# Minibinder design against an ASCH domain-containing protein

The target was an ASCH domain-containing protein from a Pseudomonadota bacterium.

Target sequence: MMKYPILVHEFSFNKIKNGSRKVGVHLLDKKSQQVKLHDILEMHNRANGEVIECEVKGIAIFDNFKDLVEALSPQALGYDSEEEVLIRLNRMYSIDLQRELNAVAFFIAPSFVNMRRLDRGALERE

Starting binder: MIIIDFSYENEEELEEIKEKNLNPILKRLEKYIEKISEEKGIKIYEYPDEDTGKPTIKIIFYKKS

This is the structural model for those sequences.
């Protein structure tokens, strides 16, 4: 069992935390190739340092992002449409890398949620 | 080619994985039947994970060449 730290944008972090996104999507690069079933993806919220540990329950490898999105509905990835998913992925990964590398989806389940850095007063103001 | 691996602890978890993850994927891919190899098709394997010994299901979808 290995742990892989991942710095995650607050938007994506909150979707994983609330359960609306149960799948992590990446290019199958050297780091992501090492990830095995039962390994931990350690998600760090870029905005506040909150940490979620997610166990890898499943791994799906596709030739490319198009095949991945066709197989996994946009809703499973936390988006409203296939177009929105592909636009977001194209902003995250260069076209050259997408042509070179396969795509991978990690099916994750939260196993540990760490503390928030925000104090009590900030929460009560809302 | 599409390769899908899932780990499970027992039959109840395996059925949940089939219902919530695998069957929806299969349904979406089956509407593209022309993309699946007539000869190789879909292969399903069950085996103990090499590192943990836990039950693992692997599904491979072979696309037409």
């Amino acid at each position: 069992m290995m742990k892989y730290p991942i710095l995650v944008h607050e938007f994506s972090f909150n979707k994983i935390k609330n359960g609306s996104r149960k799948v992590g999507v990446h290019l199958l690069d050297k780091k992501s190739q090492q990830v095995k079933l039962h390994d931990i993806l350690e998600m760090h919220n870029r905005a506040n340092g909150e940490v979620i540990e997610c166990e890898v329950k499943g791994i799906a490898i596709f030739d490319n992002f198009k095949d991945l999105v066709e197989a996994l509905s946009p809703q499973a990835l936390g988006y409203d449409s296939e177009e929105e998913v592909l636009i977001r992925l194209n902003r995250m990964y260069s076209i050259d890398l997408q042509r070179e590398l396969n795509a991978v989806a990690f099916f994750i389940a939260p196993s540990f949620v760490n503390m928030r850095r925000l104090d009590r007063g900030a929460l009560e103001r809302e | 080619m599409i390769i899908i691996d899932f780990s499970y602890e027992n039959e109840e978890e395996l059925e949940e994985i089939k219902e919530k993850n695998l069957n929806p994927i299969l349904k979406r891919l089956e509407k593209y039947i022309e993309k699946i190899s007539e000869e190789k098709g879909i292969k399903i394997y069950e085996y103990p994970d090499e590192d943990t010994g836990k039950p693992t299901i692997k599904i491979i979808f072979y696309k037409k060449s």

All structures and binding effects here are model predictions, and experiments might show otherwise.

## The helix face and first strand

Design 1 combined I25L, L29A and I33K in the binder's helix and was strongly disfavored by the calculation. I25 had rested against target L72 and L29 against target A71, while I33 had no lasting contact. The variant could not be placed reliably on the target. Shortening L29 and reshaping I25 may have loosened a nonpolar patch, though the three effects could not be separated.

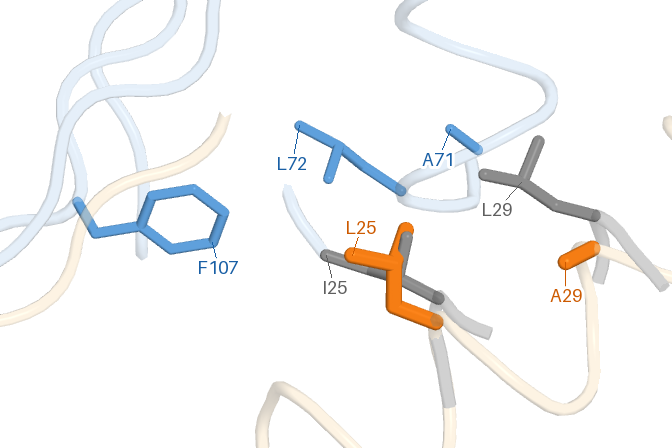
I25L and L29A near target A71, L72 and F107, with old side chains gray, new ones orange and target residues blue. The close-ups each come from a single predicted structure, whose polar contacts are dashed; the text counts only contacts that most of the models share.

The calculation favored design 2, I4M with N21I. On the first strand, M4 lay against target A60 just as I4 had. In the helix, N21 had only grazed target F107, whereas I21 packed against it, plausibly because a hydrocarbon suits an aromatic ring better than a polar amide does. Binder I25 also reached target A71, while F6 lost its packing with target K57, and S7 with target L37 and H38. Neither edit was tested alone, and both were carried forward in the new incumbent.

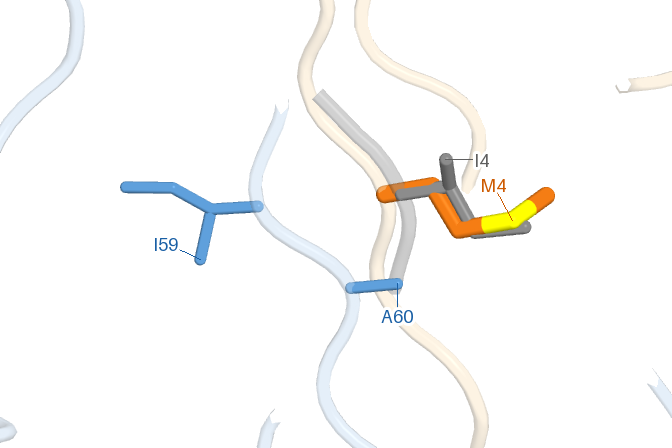
I4M beside target I59 and A60.

Design 3 introduced M1F, R28Q and D51L, which the calculation heavily disfavored. The backbone of M1 had hydrogen-bonded to target D63, R28 had lain across target A71 and S73, and loop residue D51 had brushed target K36. No dependable binding mode remained. Glutamine lacks arginine's reach and charge, one possible cause among several.

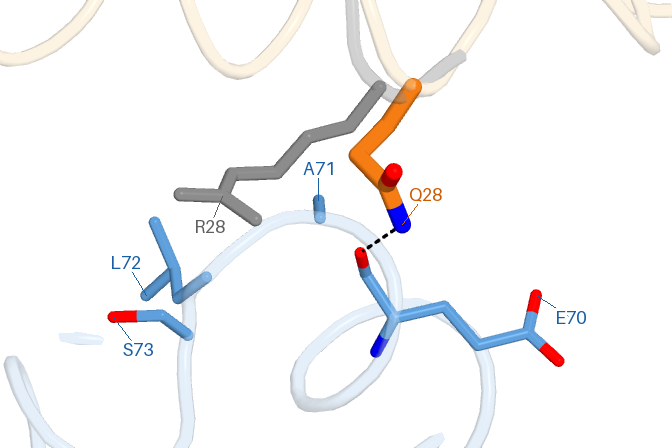
R28Q with target E70, A71, L72 and S73.

## The strand pairing and its neighbors

I2E, E9D and K54L made design 4, and the calculation disfavored it by a wide margin. I2 had sat against target F62 and K54 against target H38, with E9 only skimming target K57. The variant's position was uncertain. A carboxylate beside the F62 ring would be costly to shield from water, which may have contributed.

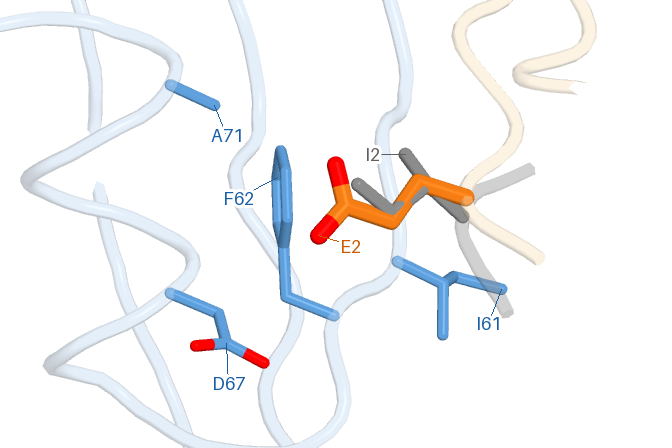
I2E among target I61, F62, D67 and A71.

Design 5, with S7K, I25L and L29M, was also sharply disfavored. S7 had paired backbone to backbone with target K57, I25 had contacted target A71 and L72, and L29 had contacted target E70 and A71. The model found no convincing arrangement. Lysine might have been repelled by target K57, but I25L, shared with design 1, was also a suspect.

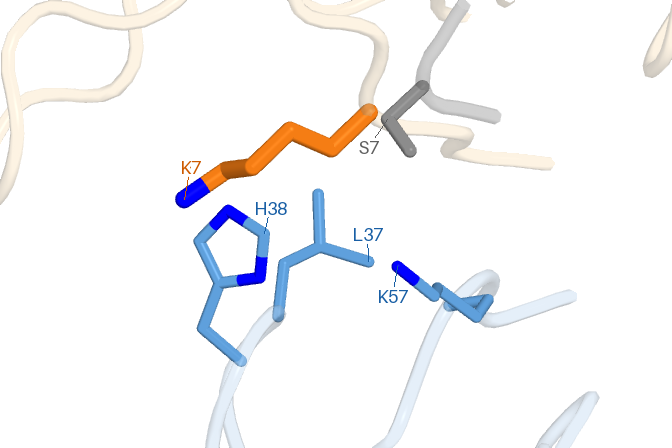
S7K near target L37, H38 and K57.

For design 6, I2F and T56D, the calculation was strongly unfavorable. I2 had packed against target F62, and T56, on the third strand, had lightly touched target L37. The variant did not dock convincingly. Phenylalanine may have been too bulky, or aspartate unsuited to a strand position beside a leucine.

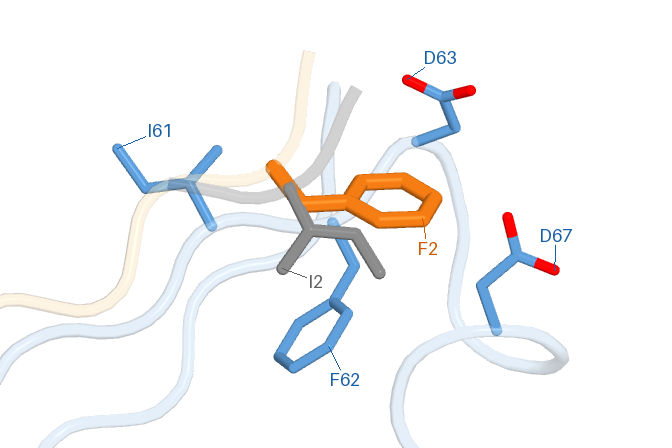
I2F with target I61, F62, D63 and D67.

Design 7 paired M1Q with S7V and was markedly disfavored. Q1 kept the backbone hydrogen bond to target D63. V7 kept the pairing with target K57 and added packing against target H38 and K57. These contacts did not explain the decline, although valine lacks the hydroxyl with which S7 had bonded to target H38 in the starting design.

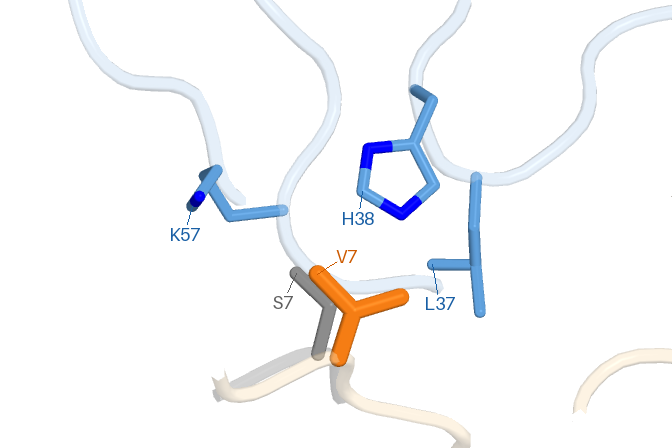
S7V beside target L37, H38 and K57.

The calculation strongly disfavored design 8, comprising S7D, R28K and K54R. The edits touched the pairing at target K57, the helix contact with target A71 and S73, and the contact with target H38, and left no trustworthy placement. Both basic positions kept their charge, so side-chain shape or the new acid at position 7 may have mattered.

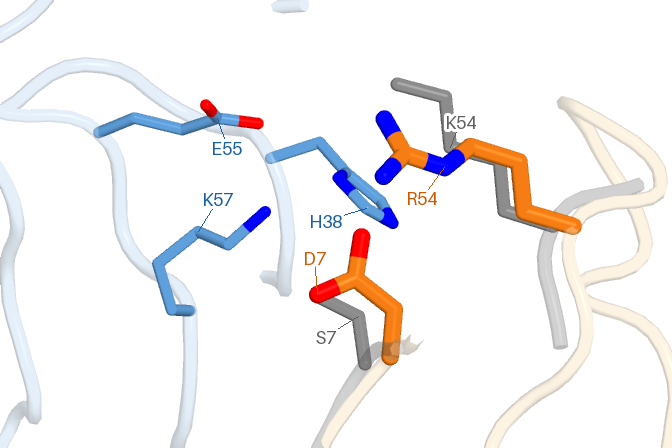
S7D and K54R near target H38, E55 and K57, with the variant laid onto the earlier design's pose.

Design 9 brought together I2V, R28E and K63R and was heavily disfavored. I2 had met target F62, R28 had met target A71 and S73, and binder K63 had formed a salt bridge with target D67. The predicted complex became unreliable. Reversing the charge at position 28, near target E70, was the most drastic chemical change, but it was not isolated.

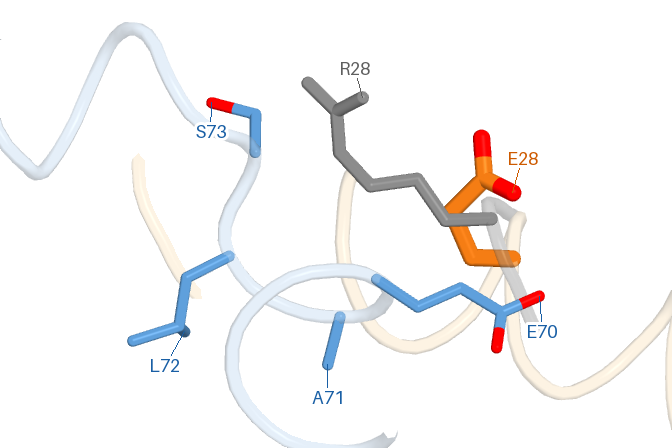
R28E near target E70, A71, L72 and S73, with the variant laid onto the earlier design's pose.

Design 10, D5E with S7T, was neither favored nor disfavored, and the incumbent stayed. E5 and T7 preserved the backbone hydrogen bonds to target I59 and K57, respectively. T7 also hydrogen-bonded to target H38 and packed against target H38 and K57. Threonine resembles valine in shape but has a hydroxyl, so the contrast with design 7 suggested that a small hydroxyl-bearing residue suited this spot, though the accompanying edits differed.

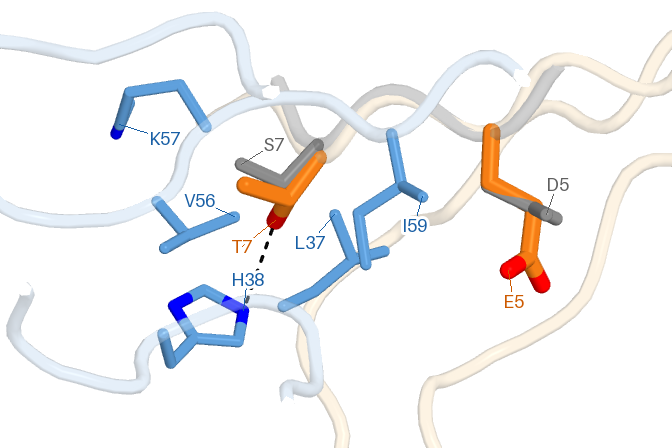
S7T and D5E with target L37, H38, V56, K57 and I59.

## The nonpolar contacts

With I2V, L29I and E30Q, design 11 was strongly disfavored by the calculation. V2 still touched target F62. I29 retained target A71 but lost the contact L29 had made with target E70, and position 30 had no persistent contact before or after. A shorter side chain at 2 and altered branching at 29 may have made the fit less snug.

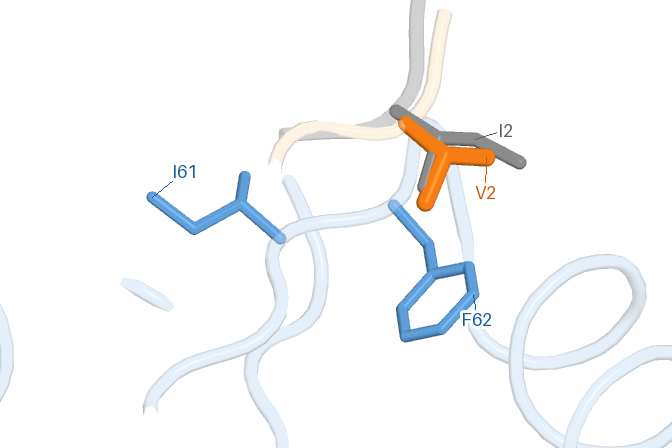
I2V next to target I61 and F62.

Design 12 carried F6H and S65D, a pair the calculation greatly disfavored. F6 had covered target G58 and touched target F107, while terminal S65 had no regular partner. The variant's binding mode was unresolved. Glycine leaves room for a large nonpolar ring, and the smaller, more polar histidine probably filled that space less well.

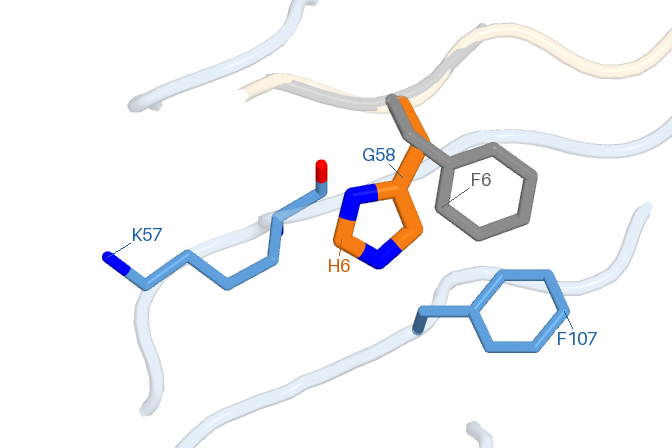
F6H with target K57, G58 and F107.

M4H and Y32L, in design 13, were disfavored to a similarly large degree. M4 had rested on target A60, and helix residue Y32 had both touched and hydrogen-bonded to target E70. No credible pose emerged. Histidine put a polar ring at a nonpolar contact, and leucine could not hydrogen-bond to the glutamate through its side chain, so either could have been responsible.

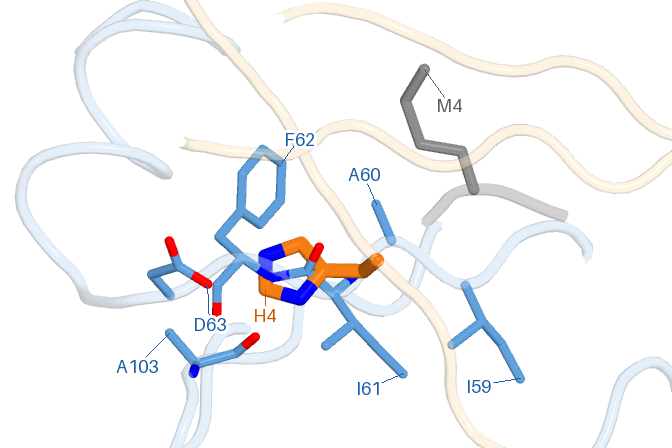
M4H near target I59, A60, I61, F62, D63 and A103, with the variant laid onto the earlier design's pose.

Design 14 made the edits I2Y and F6D and was severely disfavored. They replaced the side chains that had met target F62 and target G58 and F107, and the binder could no longer be positioned with confidence. As with histidine, aspartate at 6 presumably left the nonpolar surface poorly covered, while tyrosine may have crowded position 2.

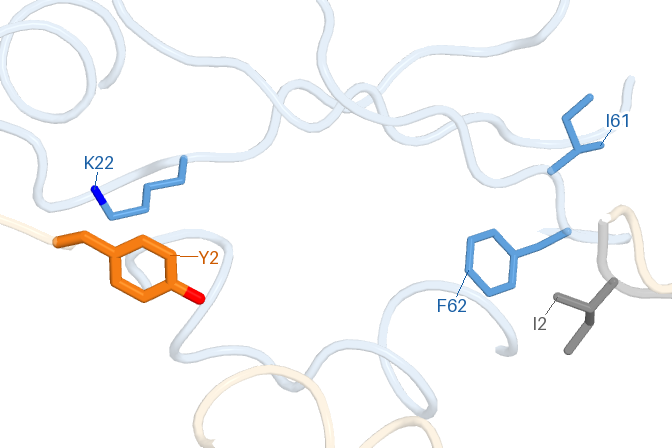
I2Y near target K22, I61 and F62, with the variant laid onto the earlier design's pose.

## The polar edges

The calculation strongly disfavored S7M and T52I in design 15. M7 kept the backbone pairing with target K57 and spread over target L37, H38, E55 and K57. In a loop, I52 added target L37 to the H38 contact T52 had made, and binder T56 also settled against target L37. The extra contacts did not account for the result, though covering polar groups without offering hydrogen bonds may have carried a cost.

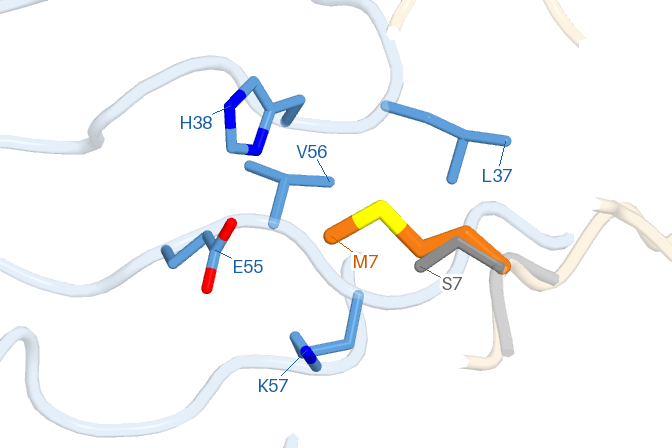
S7M among target L37, H38, E55, V56 and K57.

Design 16 combined Y32K, I36N and K63I and was favored by the calculation. K32 replaced tyrosine's hydrogen bond and packing at target E70 with a salt bridge, despite lying near the like charge of target K66. Binder I63 gave up the salt bridge to target D67 and packed against that residue instead. Position 36 had no stable contact in either form.

Elsewhere, binder M1 gained a backbone-to-backbone hydrogen bond with target D63, and R28 exchanged its packing on target A71 for hydrogen bonds to the backbone of target V69 and E70. These bonds and the new salt bridge may explain the gain, but no single edit could be credited. All three were kept.

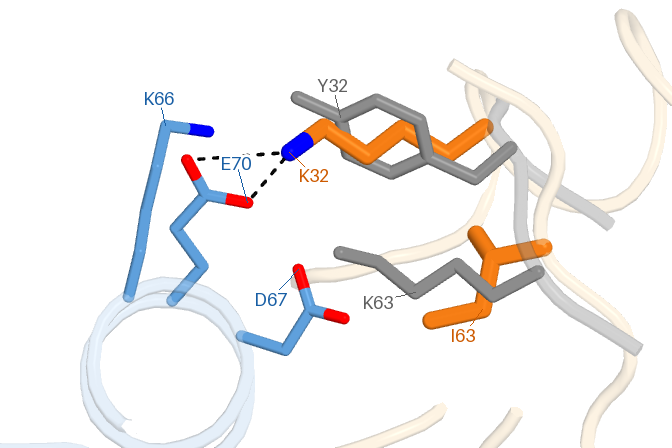
Y32K and K63I with target K66, D67 and E70.

## The final design

Design 16 was the best overall, carrying I4M, N21I, Y32K, I36N and K63I. The calculation strongly favored it over the start and predicted its interface with confidence.

Final binder: MIIMDFSYENEEELEEIKEKILNPILKRLEKKIEKNSEEKGIKIYEYPDEDTGKPTIKIIFYIKS

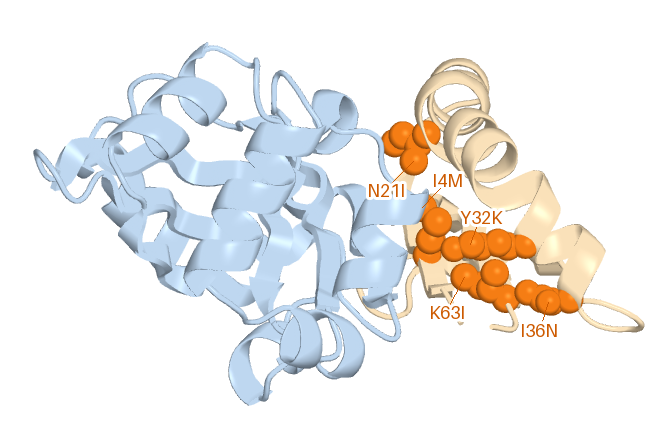
The whole final complex, with the target pale blue, the binder pale orange and side chains that differ from the start as orange spheres.

## What the target wants

The predictions favored a binder strand whose positions 1, 3, 5 and 7 paired through the backbone with target D63, I61, I59 and K57. Between them, they favored nonpolar side chains: isoleucine at 2 against target F62, methionine at 4 against target A60, and phenylalanine at 6 over target G58 and F107. At 7, serine or threonine could hydrogen-bond to target H38, which binder T52 and K54 also touched.

On the helix, the favored set was I21 against target F107, with I25 and L29 covering target E70 to L72. Binder R28 bonded to the backbone of target V69 to A71, and K32 paired with target E70. A salt bridge from binder position 63 appeared dispensable.

The predictions argued against polar replacements at binder positions 2, 4 and 6, resizing I2, charged or purely nonpolar residues at 7, and replacing I25, R28 or L29, even conservatively. Since every design changed several residues, these cautions are inferences from combinations.